A nanobody against a DnaA N-terminal domain-containing protein from Bacillales

This site presents a binder with several kinds of chemistry at once: basic side chains on a set of strands, backbone groups available for hydrogen bonding, and neighboring loops and helices. Covering such a surface strips water from polar groups, so a binder must offer them new partners while also fitting the nonpolar patches between them.

The target was a DnaA N-terminal domain-containing protein from Bacillales, possibly just one domain of it: MEGTEADLAKKEALEKHIADTIYIKTKQNFTVNIQKKSENQIRDQEWQPIFTSIMDETKKEFDEYRGFAYSFHPEPLQIIIKTNLEKPKWFWNSDEQVKQITKYVEKIIELKREELSIKEIPYEIIIRDKHNKKMN

The starting binder was a 120-residue nanobody: EVQLVESGGGLVQPGGSLRLSCAASGFTISSYAMAWFRQAPGKEREFVAESEENGILEYGASVVGRFTMSRDDSKNTVYLQMNSLRAEDTAVYYCAAYRFDSPPDEYEYWGQGTLVTVSS

This is the structural model for those sequences.
Amino acid sequence: MEGTEADLAKKEALEKHIADTIYIKTKQNFTVNIQKKSENQIRDQEWQPIFTSIMDETKKEFDEYRGFAYSFHPEPLQIIIKTNLEKPKWFWNSDEQVKQITKYVEKIIELKREELSIKEIPYEIIIRDKHNKKMN
Amino acid sequence: EVQLVESGGGLVQPGGSLRLSCAASGFTISSYAMAWFRQAPGKEREFVAESEENGILEYGASVVGRFTMSRDDSKNTVYLQMNSLRAEDTAVYYCAAYRFDSPPDEYEYWGQGTLVTVSS
Repeated sequence: MEGTEADLAKKEALEKHIADTIYIKTKQNFTVNIQKKSENQIRDQEWQPIFTSIMDETKKEFDEYRGFAYSFHPEPLQIIIKTNLEKPKWFWNSDEQVKQITKYVEKIIELKREELSIKEIPYEIIIRDKHNKKMN
Repeated sequence: EVQLVESGGGLVQPGGSLRLSCAASGFTISSYAMAWFRQAPGKEREFVAESEENGILEYGASVVGRFTMSRDDSKNTVYLQMNSLRAEDTAVYYCAAYRFDSPPDEYEYWGQGTLVTVSS
């Protein structure tokens, strides 16, 4: 139910109807509370199998994996891979590891979304070094 | 004096829900990563969840999808909503904190813990 005054009244009426029906059938009183989820709560719940796959598969593939974090706000969805990598010095070239992890996570997301028919939403993949600093 | 005080623990049936709170005093959590850990008797302490700067959340693999962490900087408090509880979630739950500008995972403050028992 959406969050207008009319929708709230419908929610309360439905809650009362369900509670009354239970009482009639069981002779027990129950309080019924119907809850609505925000858009971000719906996406978070829907994406949980994707997040689980990222955690499990990235940990398996990359020895430098340290952890996974995410945020739906601000948009776009932030997907954060924590690593034990050190940020390269100016003359040091180590961007290839970051690109490999990024591409691997993108593949996991694509395959899992297609498997589960999950809607694509804008997202950004952030790779962090051992000090939680963004590498990409 | 710095304190982290956990509350909301108790006995709950499998499949049930429980909400933990951790109230901080002596410092402002707005500059801190806040975390939950748990420890069952005879086991190593296990990471449960962390709330970082800018709404970033991390969950342990054993709880992701079931637990939700939130923070309210205006109340200087963090919460752990635990749903679909299982017997293996039985543990003492600890709140912990480290500053955003400190080395990660070097928790400076720890609470005394609150017991959660999941049993029929």

Residues are numbered sequentially along each chain, without an antibody numbering scheme. All structures and outcomes here were predicted by computer, and none was checked by experiment.

In the starting model, the binder's CDR2 loop lay against the target's strands. Its E50, E52 and E58 formed salt bridges with target K82, and its I56, L57 and Y59 met the stretch around target Y70. CDR3 reached target R66, H131 and N132, while framework residues V64 and G65 touched the target's helical M55 and Q48. Each step made substitutions in the binder and was compared with the parent sequence, meaning the best design up to that point.

E52H+P104K came out far behind in the prediction. In CDR2, E52 had formed salt bridges with target K82 and R128, and in CDR3, P104 had rested against target H131 and N132. The variant could not be placed reliably, so its contacts are unknown. Removing an acid and adding a lysine plausibly suited this basic surface poorly.

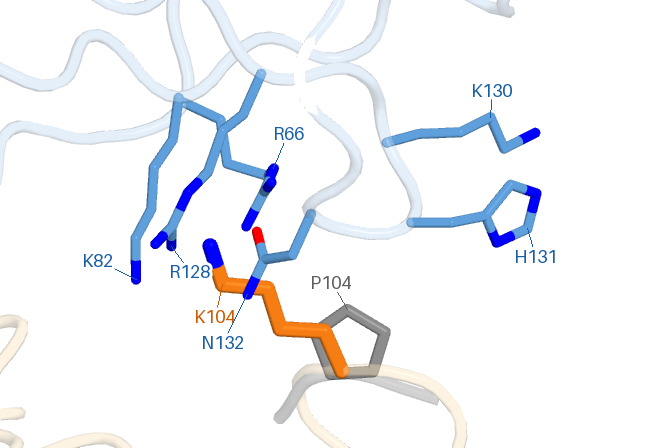
P104K overlaid on the parent's pose near target K130, H131 and N132, with the old side chain gray, the new one orange and target residues blue. These views use one predicted model apiece and draw its polar contacts as dashes; the description keeps to bonds found in a majority of the models.

E52R+I56P ranked far lower and gave no dependable model of the complex. Arginine put a positive charge where glutamate had paired with two. I56 in CDR2 had packed against target S71 and I80, and proline both shortens that reach and constrains the backbone, so either substitution could have been responsible.

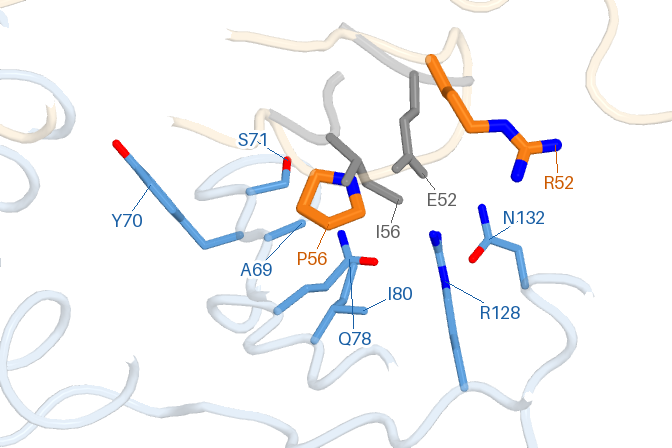
E52R+I56P overlaid on the parent's pose, with target S71, I80 and R128.

L57I+D105G was computed to be strongly unfavorable, with no settled binding position. L57 in CDR2 had made a backbone-to-backbone hydrogen bond with target Y70, which isoleucine could in principle keep. Glycine, however, could not replace the salt bridge from D105 in CDR3 to target R66, a possible cause of the drop.

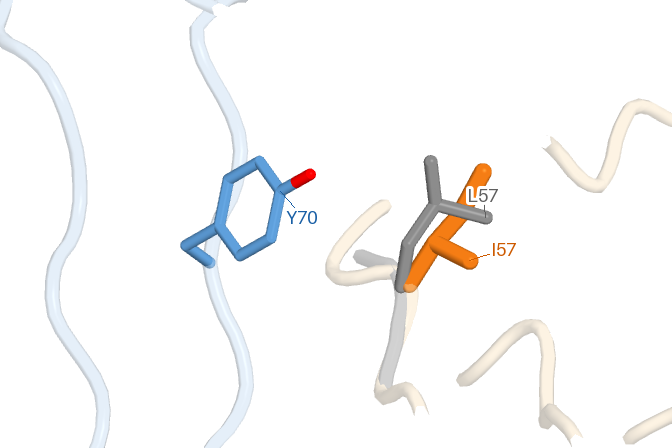
L57I overlaid on the parent's pose beside target Y70.

L57Q+Y59D also ranked much lower, and its placement was uncertain. Both original CDR2 residues had met target Y70, L57 through its backbone and Y59 by packing. Two more polar side chains may have given that aromatic ring a poorer surface to lie against.

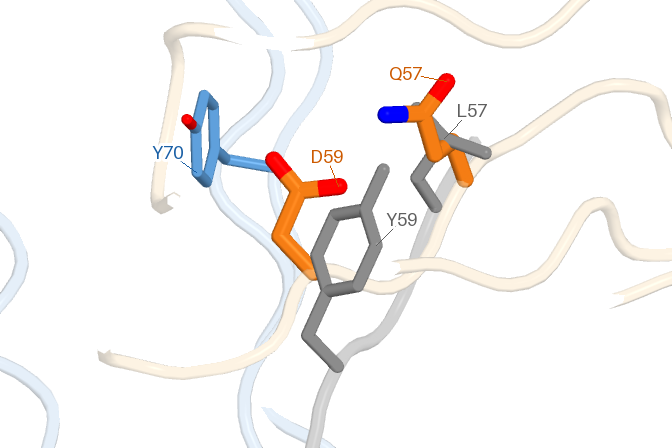
L57Q+Y59D beside target Y70.

E52W+P104Y fell far behind the parent sequence, again without a trustworthy pose. Tryptophan could not reproduce the salt bridges to target K82 and R128, and tyrosine needed more room than proline beside target H131 and N132. Lost charge pairing and crowding were both possible explanations.

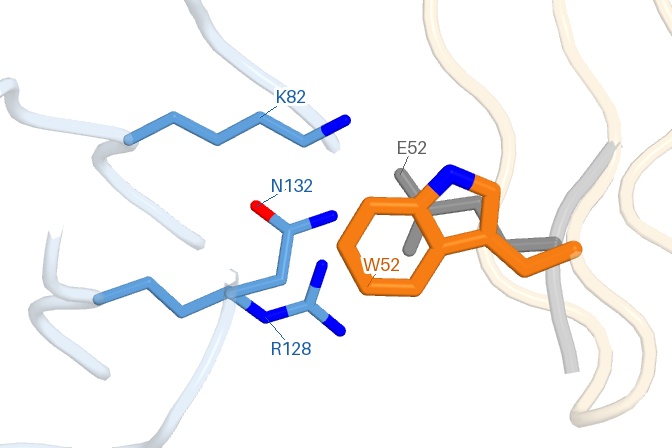
E52W overlaid on the parent's pose, with target K82, R128 and N132.

I56V+P104S came out far behind as well, leaving no reliable contacts to inspect. These were chemically modest changes. Valine removed one carbon from the side chain touching target S71 and I80, while serine replaced the rigid ring beside target H131 and N132.

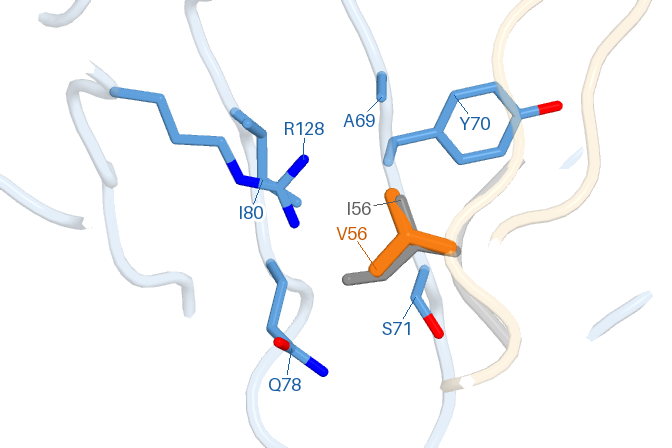
I56V overlaid on the parent's pose near target S71 and I80.

For E52T+L57A, the ranking dropped sharply and the complex was poorly defined. Alanine retains the backbone groups that had bonded to target Y70, but threonine is short and neutral, an unlikely substitute for a glutamate bridging target K82 and R128.

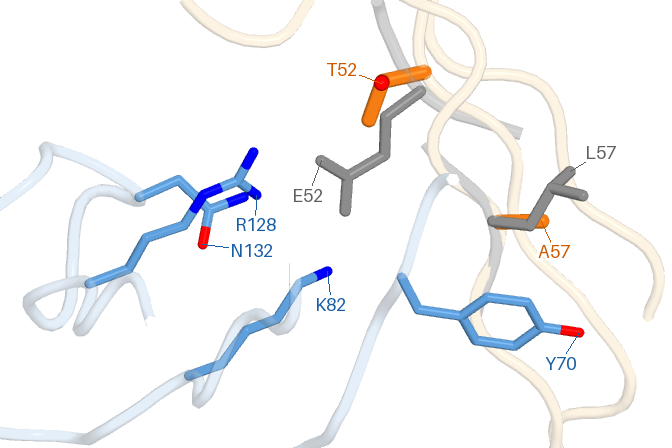
E52T+L57A overlaid on the parent's pose, with target Y70, K82 and R128.

G55F, on its own, was computed to be highly unfavorable. The CDR2 glycine had only grazed target Y70 and S71, yet the variant had no convincing placement. A bulky, nonpolar ring presumably did not fit there or disturbed the loop's shape.

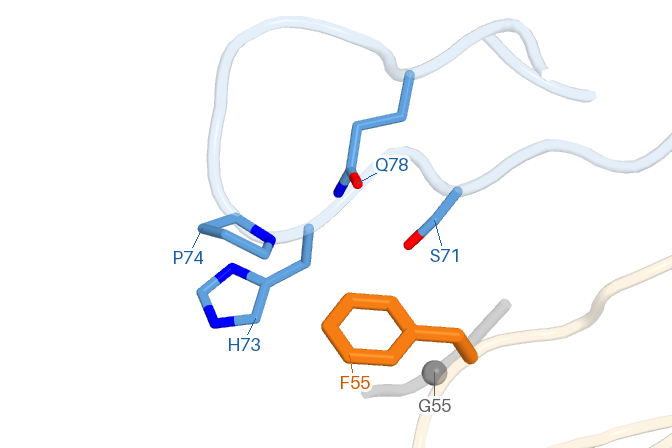
G55F overlaid on the parent's pose near target S71, H73 and P74.

P104V+D105F ranked far below the parent sequence and yielded no clear pose. It replaced both the proline against target H131 and N132 and the aspartate paired with target R66. Two greasy side chains were probably a poor match for these polar partners.

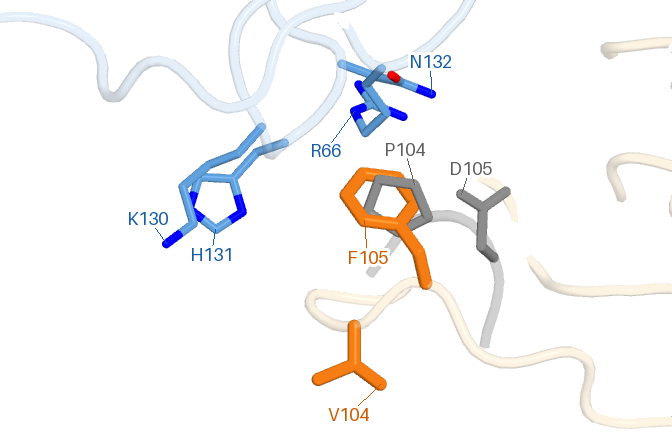
P104V+D105F overlaid on the parent's pose, with target R66, H131 and N132.

L57M+D105E came out ahead in the prediction. M57 kept the backbone hydrogen bond to target Y70, while E105 kept the salt bridge to target R66 and added one to K82. Glutamate is one methylene longer than aspartate, which may have let it reach both, although methionine's contribution could not be separated. This variant became the parent sequence.

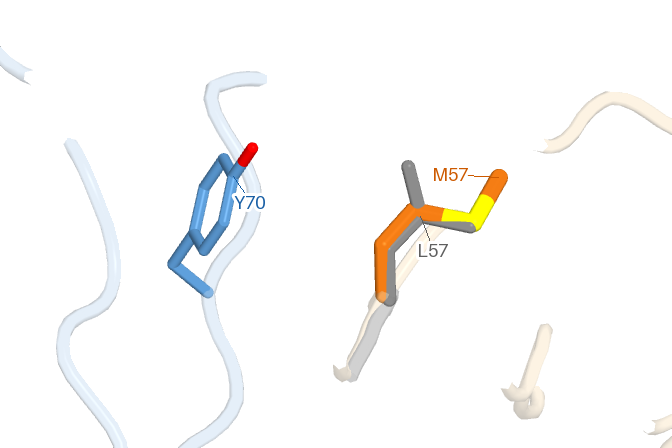
L57M beside target Y70.

Y59H+P104I ranked far lower than this new parent, with no dependable placement. Histidine offered a smaller, more polar ring for packing on target Y70, and isoleucine removed the proline beside target H131 and N132. Either might have loosened the fit.

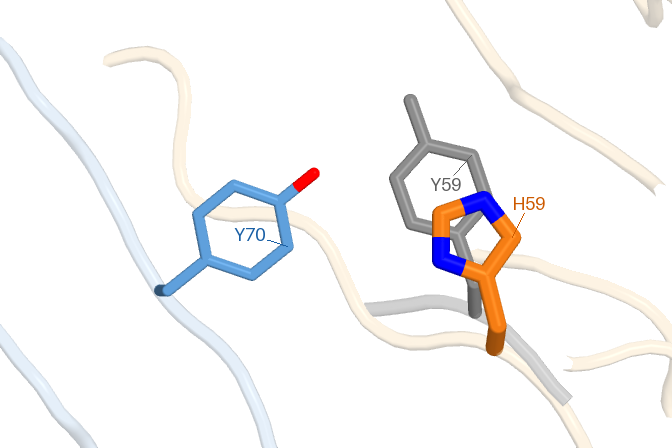
Y59H beside target Y70.

P104S alone was computed to be strongly unfavorable, and the binder's position again became uncertain. This isolated the proline's importance: its ring may have supplied packing against target H131 and N132, held CDR3 in shape, or both. It also meant that the earlier pairs replacing P104 said little about their other substitution.

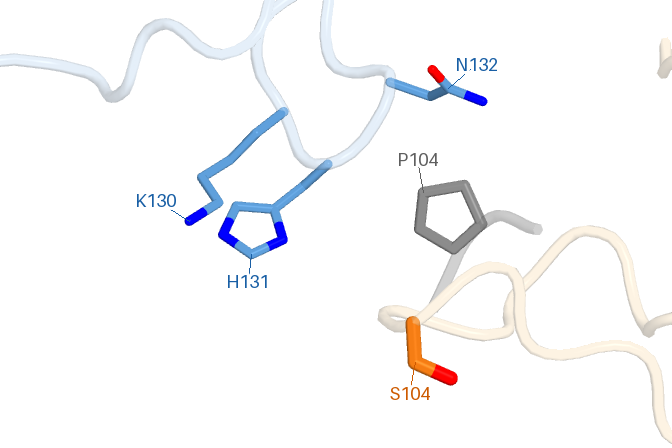
P104S overlaid on the parent's pose near target K130, H131 and N132.

G55N ranked higher. Where glycine had hardly met the target, N55 made a backbone hydrogen bond to target S71 and a further hydrogen bond to the backbone of target H73. Taken with G55F, this suggested room for a compact polar side chain but not for a large aromatic one. N55 joined M57 and E105 in the parent sequence.

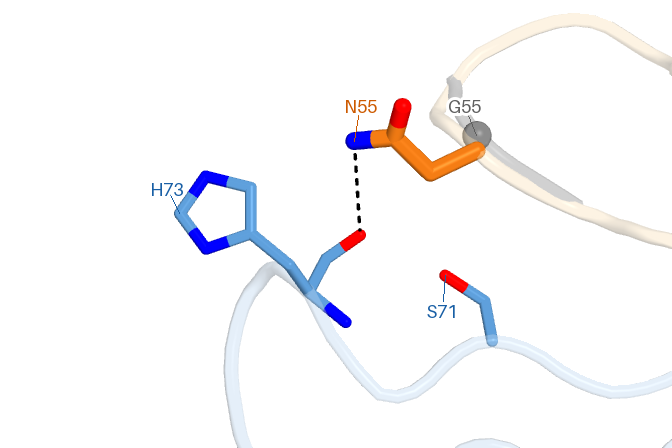
G55N with target S71 and H73.

Y98G+F100W, both in CDR3, was computed to be favorable. Y98 had only brushed target N132, and G98 made no persistent contact. F100 had lacked a stable contact, whereas W100 formed a backbone hydrogen bond to N132, and the binder's P104 now packed against target R66. Since the new bond involved backbone, the loop may have shifted into a better position. Neither substitution could be credited alone, and both were carried forward.

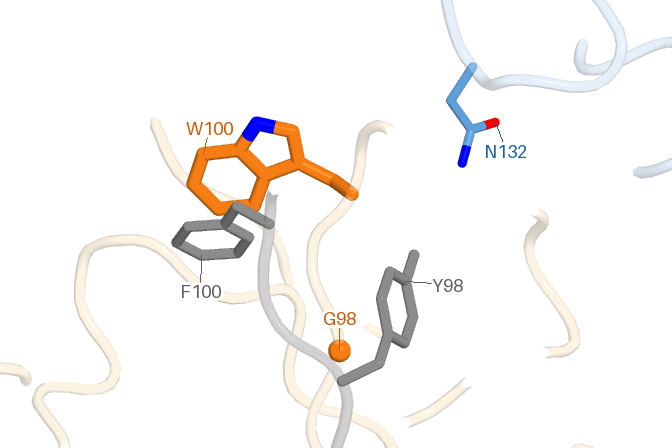
Y98G+F100W beside target N132.

E52Q+Y59L came out far behind in the prediction. Q52 made a hydrogen bond to target R128 in place of the salt bridges to K82 and R128. L59 only skimmed target Q48, M55, F68 and Y70, where tyrosine had packed against Y70. Glutamine has nearly the shape of glutamate, so charge seemed to matter, though the lost aromatic packing could also explain the drop.

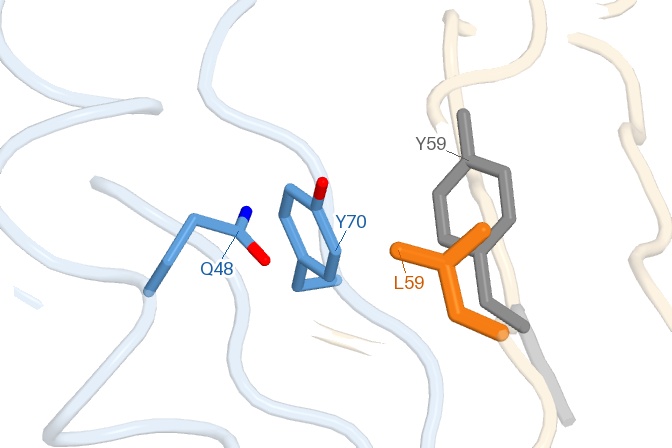
Y59L with target Q48 and Y70.

E52R+E58H ranked much lower and could not be placed with confidence. E58 in CDR2 had packed against target F68, A69 and K82 and formed a salt bridge with K82. Replacing it along with E52 removed two of that lysine's acidic partners and added a likely repulsion.

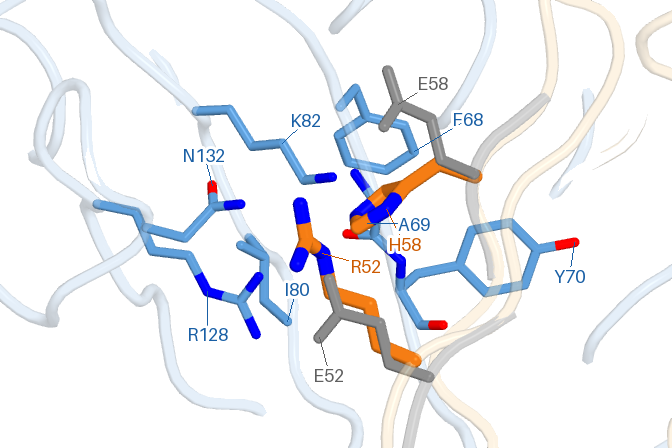
E52R+E58H overlaid on the parent's pose, with target F68, A69, K82 and R128.

The best design overall carried G55N+L57M+Y98G+F100W+D105E: EVQLVESGGGLVQPGGSLRLSCAASGFTISSYAMAWFRQAPGKEREFVAESEENNIMEYGASVVGRFTMSRDDSKNTVYLQMNSLRAEDTAVYYCAAGRWDSPPEEYEYWGQGTLVTVSS

It ranked far higher than the start, with a confidently predicted interface. The binder's N54 also made a backbone hydrogen bond to target S71 and packed against P74. The E105 salt bridges were not among the contacts of this final model, so their lasting role was uncertain.

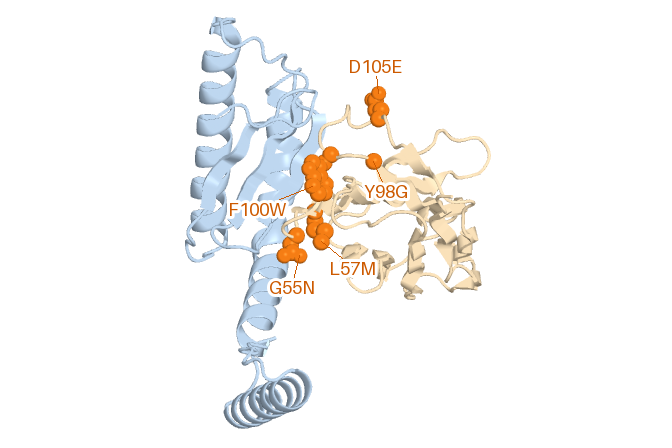
The final complex, with the target pale blue, the binder pale orange and side chains differing from the start as orange spheres.

For this target, the predictions favored a binder with glutamates at 50, 52 and 58 around target K82, with E52 also reaching R128. They favored hydrogen bonds to the target's Y70 to H73 stretch from binder N54, N55 and the backbone of M57, supported by nonpolar I56 against target I80, aromatic Y59 against Y70, and V64 against the target's M55. In CDR3, they favored proline at 104, an acid at 105, and W100 together with G98. The clearest things to avoid were phenylalanine at binder position 55 and serine in place of P104, each tested alone. Losing an acid at 52, 58 or 105, or replacing I56 or Y59, also accompanied much lower rankings, but that evidence came only from paired substitutions.